# Substitutions in a minibinder against a NAC domain-containing protein

A phenylalanine on a short strand, just past a Pro-Pro-Gly loop, marks the binding site on this NAC domain-containing protein from flowering plants (Mesangiospermae). The site continues across a neighbouring helix and the loop that follows it. The starting 63-residue minibinder meets this surface mainly through a short strand, its flanking loops and a long C-terminal helix.

Target: MSISVNGQSCVPPGFRFHPTEEELLNYYLRKKVTSEKIDLDVIRDVDLNKLEPWDIQEKCRIGSTPQNDWYFFSHKDKKYPTGTRTNRATAAGFWKATGRDKVIYSSVKRIGMRKTLVFYKGRAPHGQKSDWIMHEYRLDDHSDLLSQSNVRTCTRMHREYLSADLCTAFLSTPN

Starting binder: MELLKLIKNFKGPAVPDPKDVKEYLKEKAEKEGISEEEAVKEYEKMIKKAMKKLKRMYEYMKQ

Here is the predicted structure of the unmutated complex.
């Protein structure tokens, strides 16, 4: 078995890292906020105020395999500690929340929330909408866990064009 | 023979890409100087090891 940086040894060659929402919340984020060891530890910490989506894409590469999704942890925002429904400015643009936060369940048990944001190029509120999408996951309010860590969210970023909703000619049979 | 069943039953935070798996196996066989059948058997062992390592993940999530 290969030795890997950031725990890639648990992902066989030819597989893509693609956790479910339950795995992101109940395993990755929960272990991260409690400072527990993570077996497939490929999710990096990033500072959203300092990085554009294309910088995140490069920083959050997992191995050499092409990726359609990029994953990272984000920390508490010192300026906006409550952190809900705020625009997140960068040098090139800003992330804007779209829709209402969605509750995430494991079976019938509520385990956390998902916020969806879209990146706009230029200055708020007049930016040009891009195809960069971010799903930001947070645990329900367990203040003891959150107070022990600076980590607030785990995020999946992708481009709308690369989502599987465009079901054209998937290569299923090239024998 | 067993490879397709292992891939379908893989429980982890990852999904297979059949094209990438096939390409990896061809490259492995060439690079290591072994038959494709032998490369497949080694890959099957690798998948089984990965499934064992990730079993702890799912046990943790059951809590």

All structures and effects on binding are computed, and none is measured. Each candidate carries substitutions in the binder and is compared with the running best, initially the starting design.

1. V15I and Y58F are made together. Binder Val15 pairs its backbone with target Arg16 and touches His18, while binder Tyr58 hydrogen-bonds to target Glu23. After these substitutions, the binder is predicted to bind about as before, and neither is kept. Ile15 reproduces the valine's contacts, whereas Phe58 only grazes Glu23. The tyrosine's hydrogen bond therefore appears dispensable, at least in this pairing.

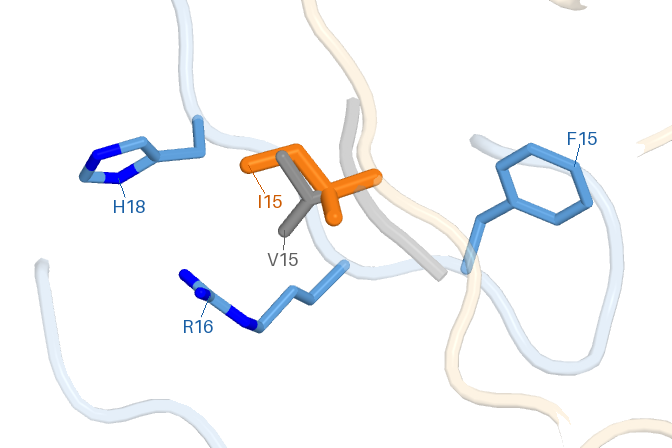
V15I beside target Phe15, Arg16 and His18, with the old side chain in gray, the new one in orange and target residues in blue. Only one of the repeated predictions is pictured each time, with dashes for its possible hydrogen bonds; some don't hold up in repeat predictions, and the text doesn't count them.

2. P13I is combined with I47L. Binder Pro13 lies against target Phe17, Pro19, Tyr28 and Leu40 and shares a backbone hydrogen bond with His18; binder Ile47 touches target Pro12. The computed outcome is positive for binding, and this candidate becomes the running best. Ile13 trades Pro19 for Glu23, to which its backbone hydrogen-bonds, as proline cannot without an amide hydrogen. Leu47 reaches target Phe15 as well as Pro12. Either hydrophobic side chain may fit its patch better, but their contributions cannot be separated.

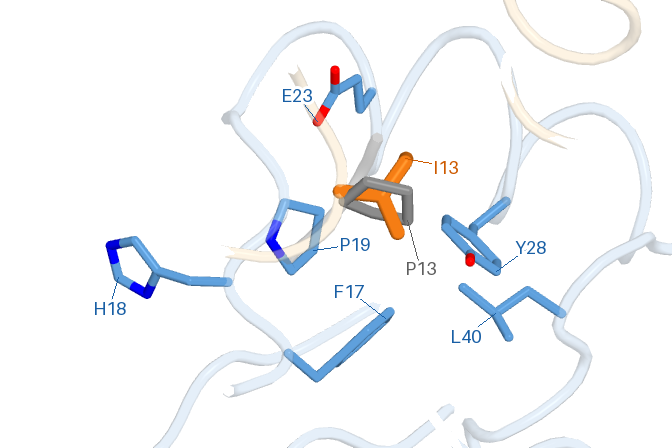
P13I among target Phe17, His18, Pro19, Glu23, Tyr28 and Leu40.

3. D20L and M57W replace binder Asp20, which touches target Gly14, and binder Met57, which rests against target Tyr27, Tyr28 and Asp39. Versus the running best, the pair is predicted to bind worse and is dropped. Leu20 adds a contact with target Thr65. Trp57 hydrogen-bonds to Asp39 but leaves both tyrosines, which suggests that the indole is too bulky for the methionine's place.

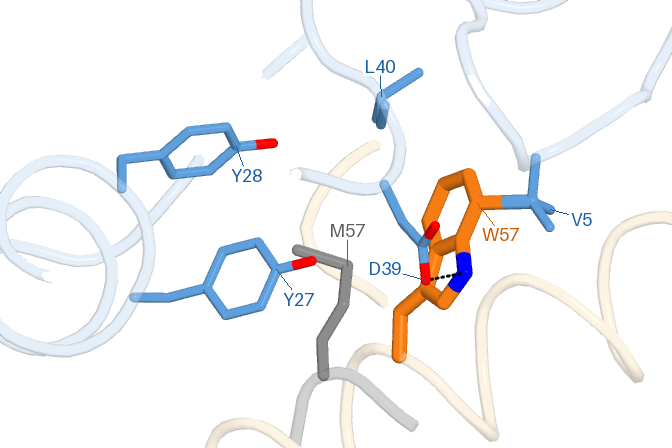
M57W near target Tyr27, Tyr28, Asp39 and Leu40.

4. P16F and V21Q alter binder Pro16, which lies against target Phe15, and binder Val21, which covers target Gly14. With both in place, the binder is expected to bind much more loosely, so the running best stands. Phe16 still meets Phe15, but Gln21 scarcely reaches the target loop, and binder Asp20 loses Gly14. Removing the rigid proline or the compact, nonpolar valine may unsettle the binder's fit around this turn.

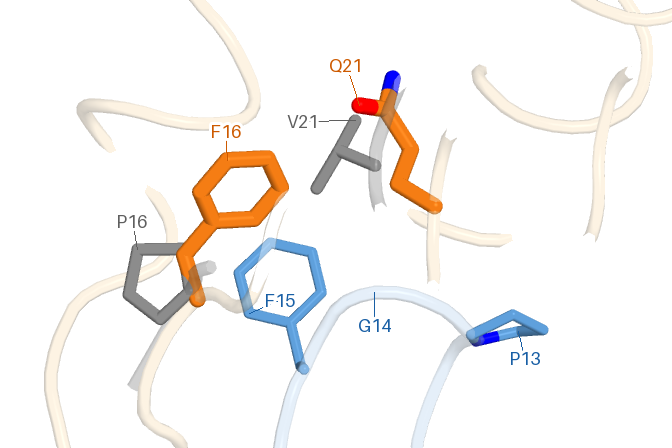
P16F and V21Q facing target Pro13, Gly14 and Phe15.

5. P16S removes the same binder proline from target Phe15, while Y60W replaces a binder tyrosine lying along target Tyr27, Arg30 and Lys31. The modelled effect on binding is strongly negative, and the pair is discarded. Trp60 retains the tyrosine's partners, but Ser16 loses Phe15 and only brushes Gly14. As in candidate 4, binder Ala14 and Asp20 also lose contacts, which points to the missing proline without isolating it.

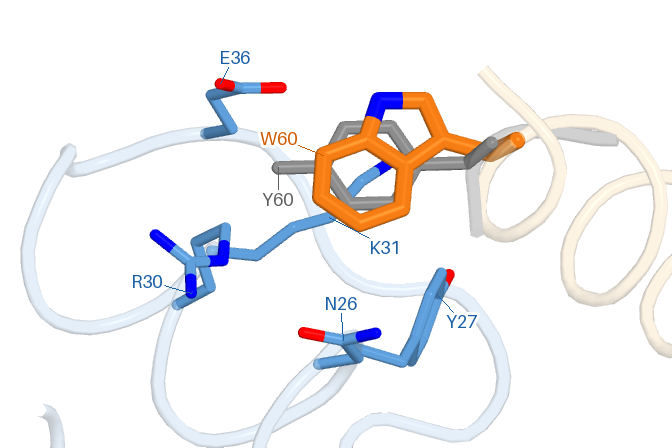
Y60W alongside target Tyr27, Arg30 and Lys31.

6. M57I alone changes the binder methionine that touches target Tyr27, Tyr28 and Asp39. This candidate is expected to bind better than the running best and replaces it. Ile57 exchanges Tyr28 for target Leu40, and binder Lys53 and Leu54 now reach Leu40 too. A compact branched side chain seems to let the helix settle against this hydrophobic spot. The gain comes even though binder Ile13 loses its hydrogen bond to target Glu23.

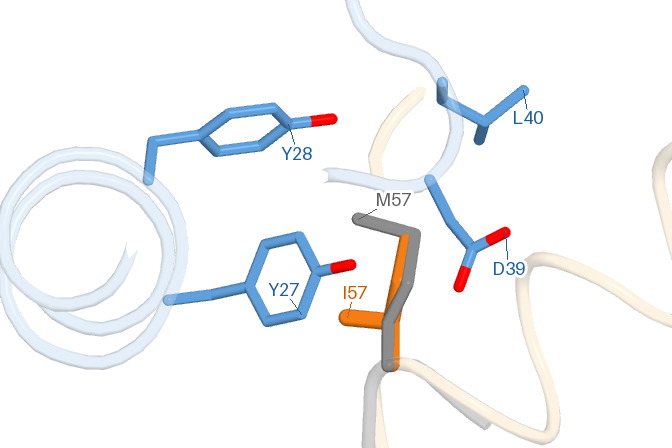
M57I among target Tyr27, Tyr28, Asp39 and Leu40.

7. Y43E replaces binder Tyr43, which presses against target Pro13 and hydrogen-bonds to its backbone. After Y43E, the binder is predicted to bind far more loosely, and the tyrosine stays. Glu43 makes only glancing contact with target Pro12, Pro13 and Phe15. A carboxylate is a poor cover for proline rings and cannot donate a hydrogen bond to a backbone carbonyl, which plausibly explains the loss.

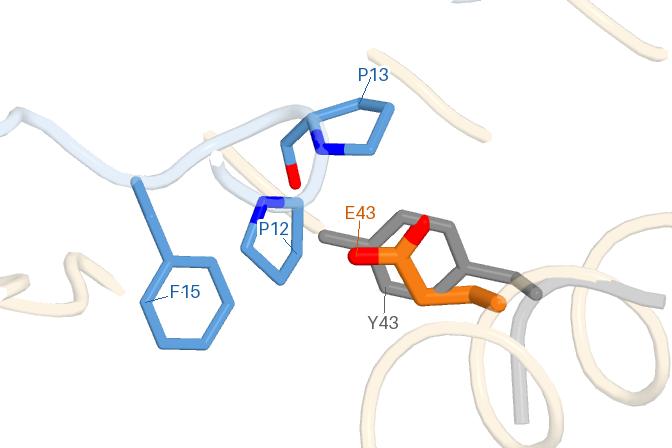
Y43E opposite target Pro12, Pro13 and Phe15.

8. A14V enlarges binder Ala14, a strand residue touching target Val11 and Phe15. The computed outcome is flat for binding, and the substitution is not kept. Val14 adds target Phe17, but binder Phe10 loses target Pro12 and binder Ile13 loses target Leu40. The position evidently has room for a larger hydrophobic group, although the gains and losses may cancel here.

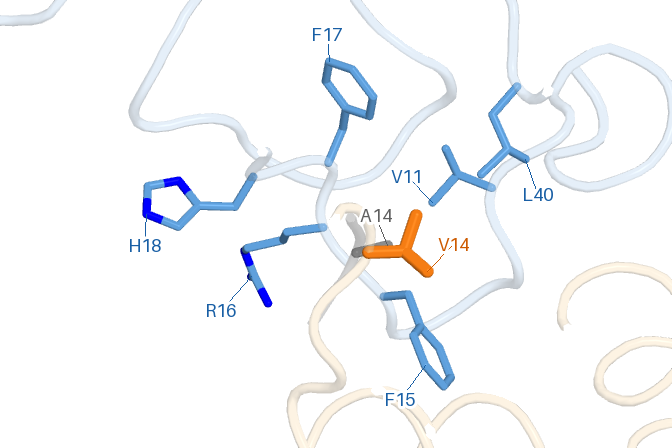
A14V near target Val11, Phe15, Phe17 and Leu40.

9. G12Y and I13L change adjacent loop residues. Binder Gly12 grazes target Glu23, and binder Ile13 touches target Phe17, Glu23 and Leu40 while pairing its backbone with His18. The predicted binding is much worse than that of the running best, which is retained. Tyr12 gains no real contact, Leu13 exchanges Phe17 for target Tyr28, and binder Lys53 and Leu54 come away from Leu40. The loop may need glycine's flexibility, the contact with Phe17, or both.

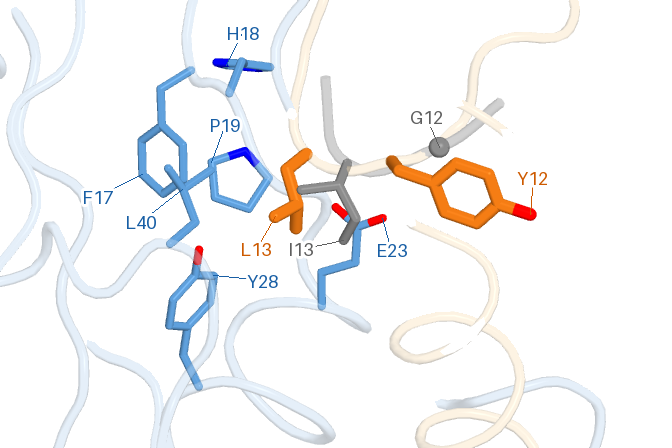
I13L and G12Y near target Phe17, His18, Glu23, Tyr28 and Leu40.

10. F10Y is paired with Y58M. Binder Phe10 touches target Pro12 and Phe15, and binder Tyr58 lies against target Glu23 and hydrogen-bonds to it. The resulting binder is expected to bind much more loosely and is set aside. Tyr10 keeps Phe15 but not Pro12, and Met58 makes no lasting contact. Since candidate 1 tolerates phenylalanine at position 58, the ring there may matter more than the hydroxyl. The polar group added at position 10 could also be responsible.

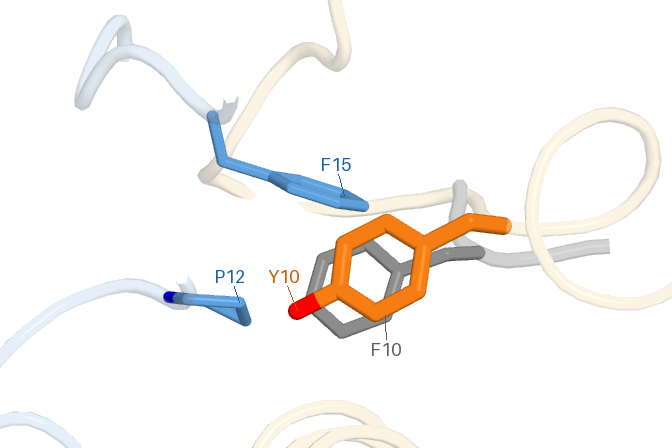
F10Y beside target Pro12 and Phe15.

11. A14L and V15E both fall in the binder's strand. Ala14 touches target Val11 and Phe15, while Val15 touches target His18 and pairs its backbone with Arg16. The modelled outcome is positive for binding, and both substitutions enter the running best. Leu14 spans target Val11 and Leu40, and binder Ile13 shifts from Leu40 to target Pro19. Glu15 keeps only the backbone pairing. Leucine's longer reach is a plausible source of the gain; the glutamate's charge may also suit Arg16, although no salt bridge appears.

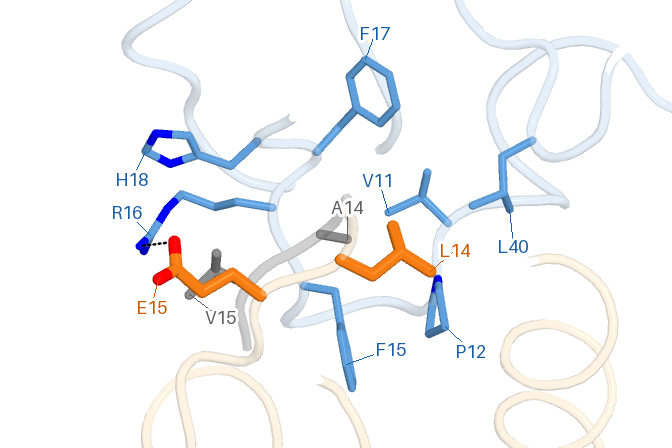
A14L and V15E near target Val11, Phe15, Arg16, His18 and Leu40.

12. I57Y and Y58K replace binder Ile57, which touches target Tyr27, Asp39 and Leu40, and binder Tyr58, the partner of target Glu23. Versus the running best, the pair is expected to bind far worse and is not adopted. Tyr57 takes over the hydrogen bond to Glu23 but abandons Asp39 and Leu40, as does binder Lys53. Lys58 finds no stable partner despite its complementary charge. As in candidate 3, a large ring seems ill suited to position 57, though the lost ring at 58 may contribute.

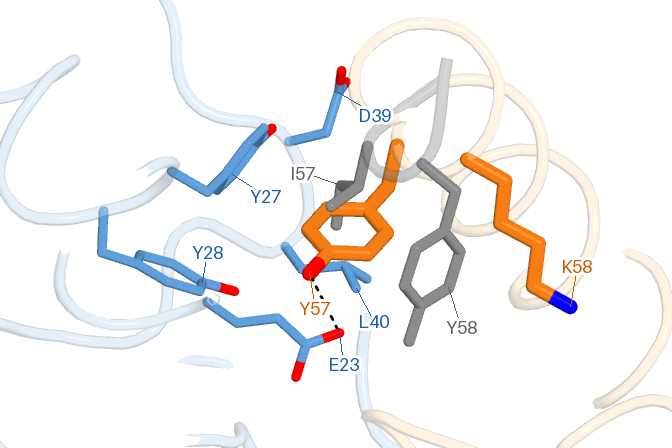
I57Y and Y58K near target Glu23, Tyr27, Asp39 and Leu40.

13. F10Q and Y24E remove aromatic binder residues that touch target Phe15 and Pro13, respectively. Following these substitutions, the binder is predicted to bind much more loosely, and both are dropped. Gln10 has no persistent contact, while Glu24 still reaches Pro13. Binder Pro16 also leaves target Phe15, and binder Asp20 and Val21 leave target Gly14. Polar side chains appear unable to maintain the enclosure around this largely nonpolar loop.

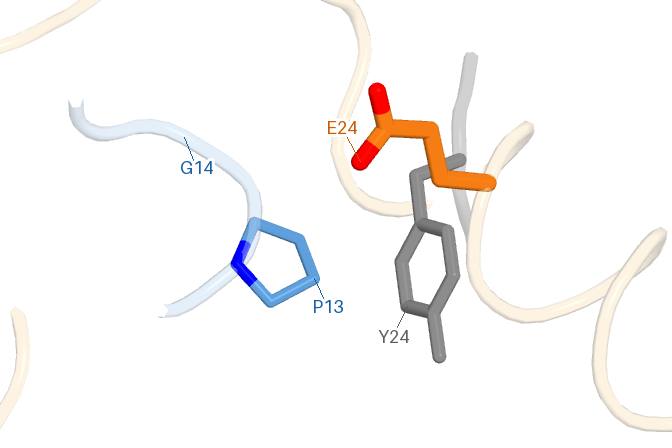
Y24E next to target Pro13 and Gly14.

14. L14N and L47F change binder Leu14, which bridges target Val11 and Leu40, and binder Leu47, which touches target Pro12 and Phe15. The computed result is strongly negative for binding, leaving the running best unchanged. Phe47 keeps the leucine's partners, but Asn14 only skims target Arg16 and His18. Binder Ile13 loses target Phe17, Pro19 and its backbone bond to His18. The segment has apparently slipped, probably for want of a hydrophobic anchor at position 14.

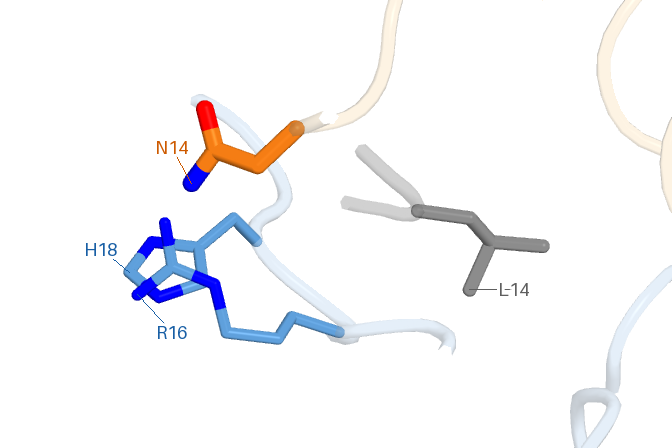
L14N near target Arg16 and His18, with the old binder laid onto the new pose.

15. I57P places proline in the binder's C-terminal helix, where Ile57 touches target Tyr27, Asp39 and Leu40. The candidate is predicted to bind far worse than the running best and is discarded. Pro57 keeps Tyr27 and Asp39 but misses Leu40. Earlier in the helix, binder Ala50 loses target Pro12 and binder Lys53 loses Asp39. Proline interrupts helical hydrogen bonding, so a distorted helix is a likely cause, along with the shorter reach.

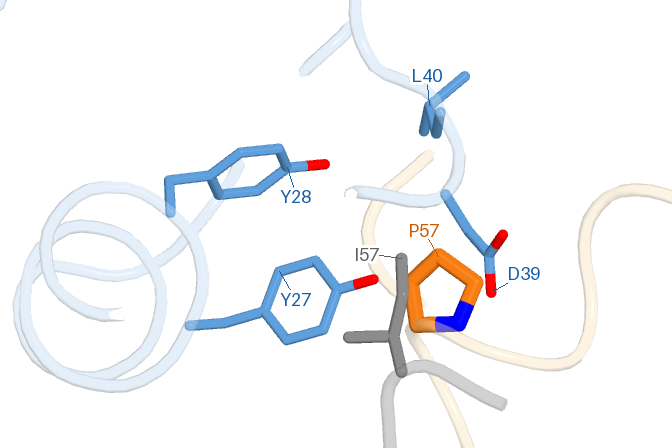
I57P among target Tyr27, Tyr28, Asp39 and Leu40.

16. E15R and L47Y replace binder Glu15, which pairs its backbone with target Arg16, and binder Leu47, which touches target Pro12 and Phe15. With this pair, the binder is predicted to bind more loosely, and neither substitution is carried forward. Arg15 preserves the pairing and touches target His18, while Tyr47 retains Phe15 but loses Pro12. A positive charge near Arg16 or an oversized side chain beside Pro12 could account for the decline.

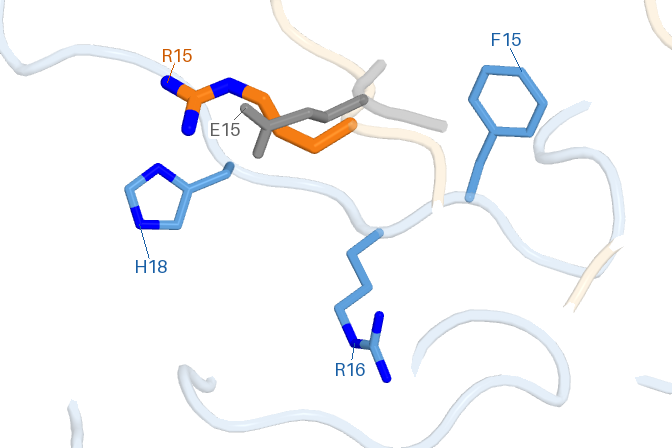
E15R beside target Phe15, Arg16 and His18.

17. D20H changes binder Asp20, which touches target Gly14. The computed outcome is neutral for binding, so the aspartate remains. His20 leaves Gly14 for target Thr65 and Pro66. This position seems able to exchange partners at little cost, which also favors M57W as the explanation for candidate 3.

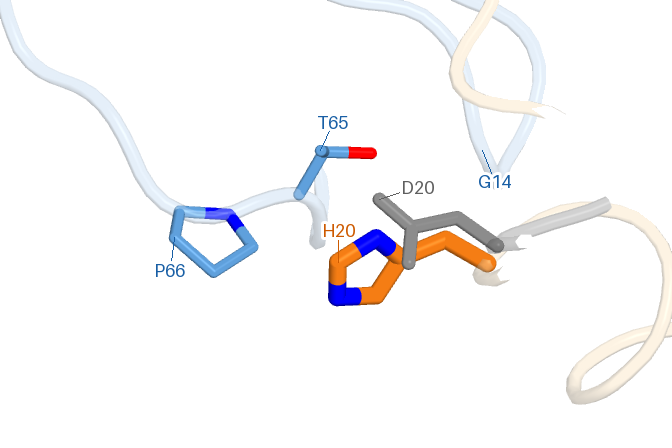
D20H near target Gly14, Thr65 and Pro66.

18. Y24W and Y43I replace binder tyrosines that both lie against target Pro13, with Tyr43 also hydrogen-bonding to its backbone. Against the running best, predicted binding is worse, and both tyrosines stay. Trp24 and Ile43 still touch Pro13, but the hydrogen bond is gone and binder Met46 loses target Pro12. The decline is milder than with Y43E, consistent with isoleucine preserving some nonpolar cover, although the backgrounds differ and Trp24 may play a part.

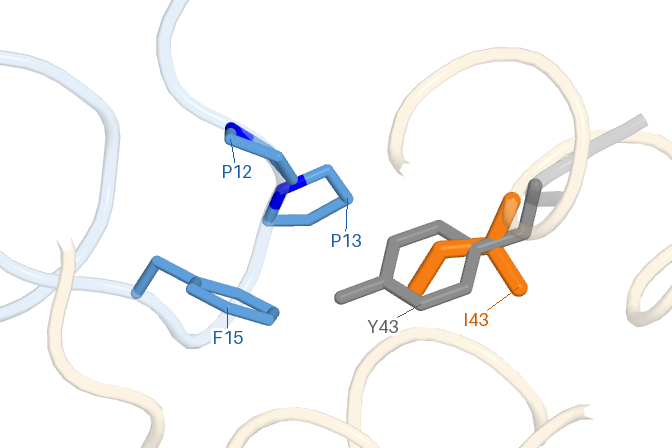
Y43I opposite target Pro12, Pro13 and Phe15.

19. L14P and R56K replace binder Leu14, which touches target Val11 and Leu40, and binder Arg56, which forms a salt bridge with target Asp39. After both, the binder is expected to bind much more loosely, and the running best stands. Lys56 touches Asp39 without the salt bridge. Pro14 moves to target His18, and binder Ile13 loses its backbone bond to that residue. The resemblance to candidate 14 suggests a displaced strand, possibly compounded by the lost charge pair.

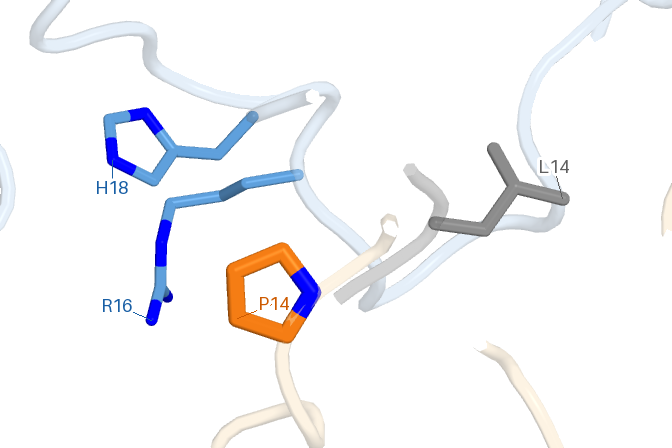
L14P near target Arg16 and His18, with the old binder laid onto the new pose.

The overall best is candidate 11, which carries P13I, A14L, V15E, I47L and M57I. It is predicted to bind far better than the starting design, and its interface is modelled with confidence.

Final binder: MELLKLIKNFKGILEPDPKDVKEYLKEKAEKEGISEEEAVKEYEKMLKKAMKKLKRIYEYMKQ

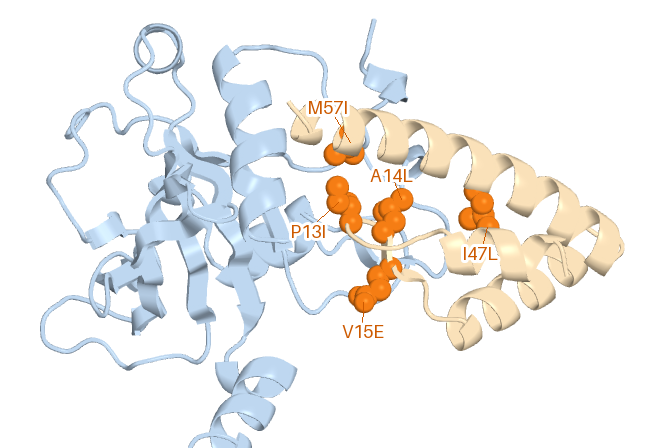
The final complex, with the target in pale blue, the binder in pale orange and side chains that differ from the start as orange spheres.

The predictions favor a binder that pairs its backbone with target Gly14, Arg16 and His18 and flanks that pairing with aliphatic side chains. Binder Ile13 serves target Phe17 and Pro19, and binder Leu14 serves target Val11 and Leu40. Position 15 acts mainly through its backbone and accepts valine, isoleucine or glutamate, while position 20 accepts aspartate or histidine.

Around target Pro12, Pro13 and Phe15, the predictions favor a largely nonpolar enclosure of binder Phe10, Pro16, Val21, Tyr24, Tyr43 and Leu47, with Tyr43 also supplying a hydrogen bond. On the C-terminal helix, they favor a compact isoleucine at 57 against target Tyr27 and Leu40. The best design also keeps an aromatic ring at 58 near target Glu23 and an arginine at 56 for target Asp39.

The clearest things to avoid are glutamate at binder position 43 and proline at 57, each predicted to weaken binding sharply on its own. Paired substitutions argue, less directly, against large rings at 47 or 57, asparagine or proline at 14, removal of Pro16, and polar replacements in the enclosure around the target's proline loop.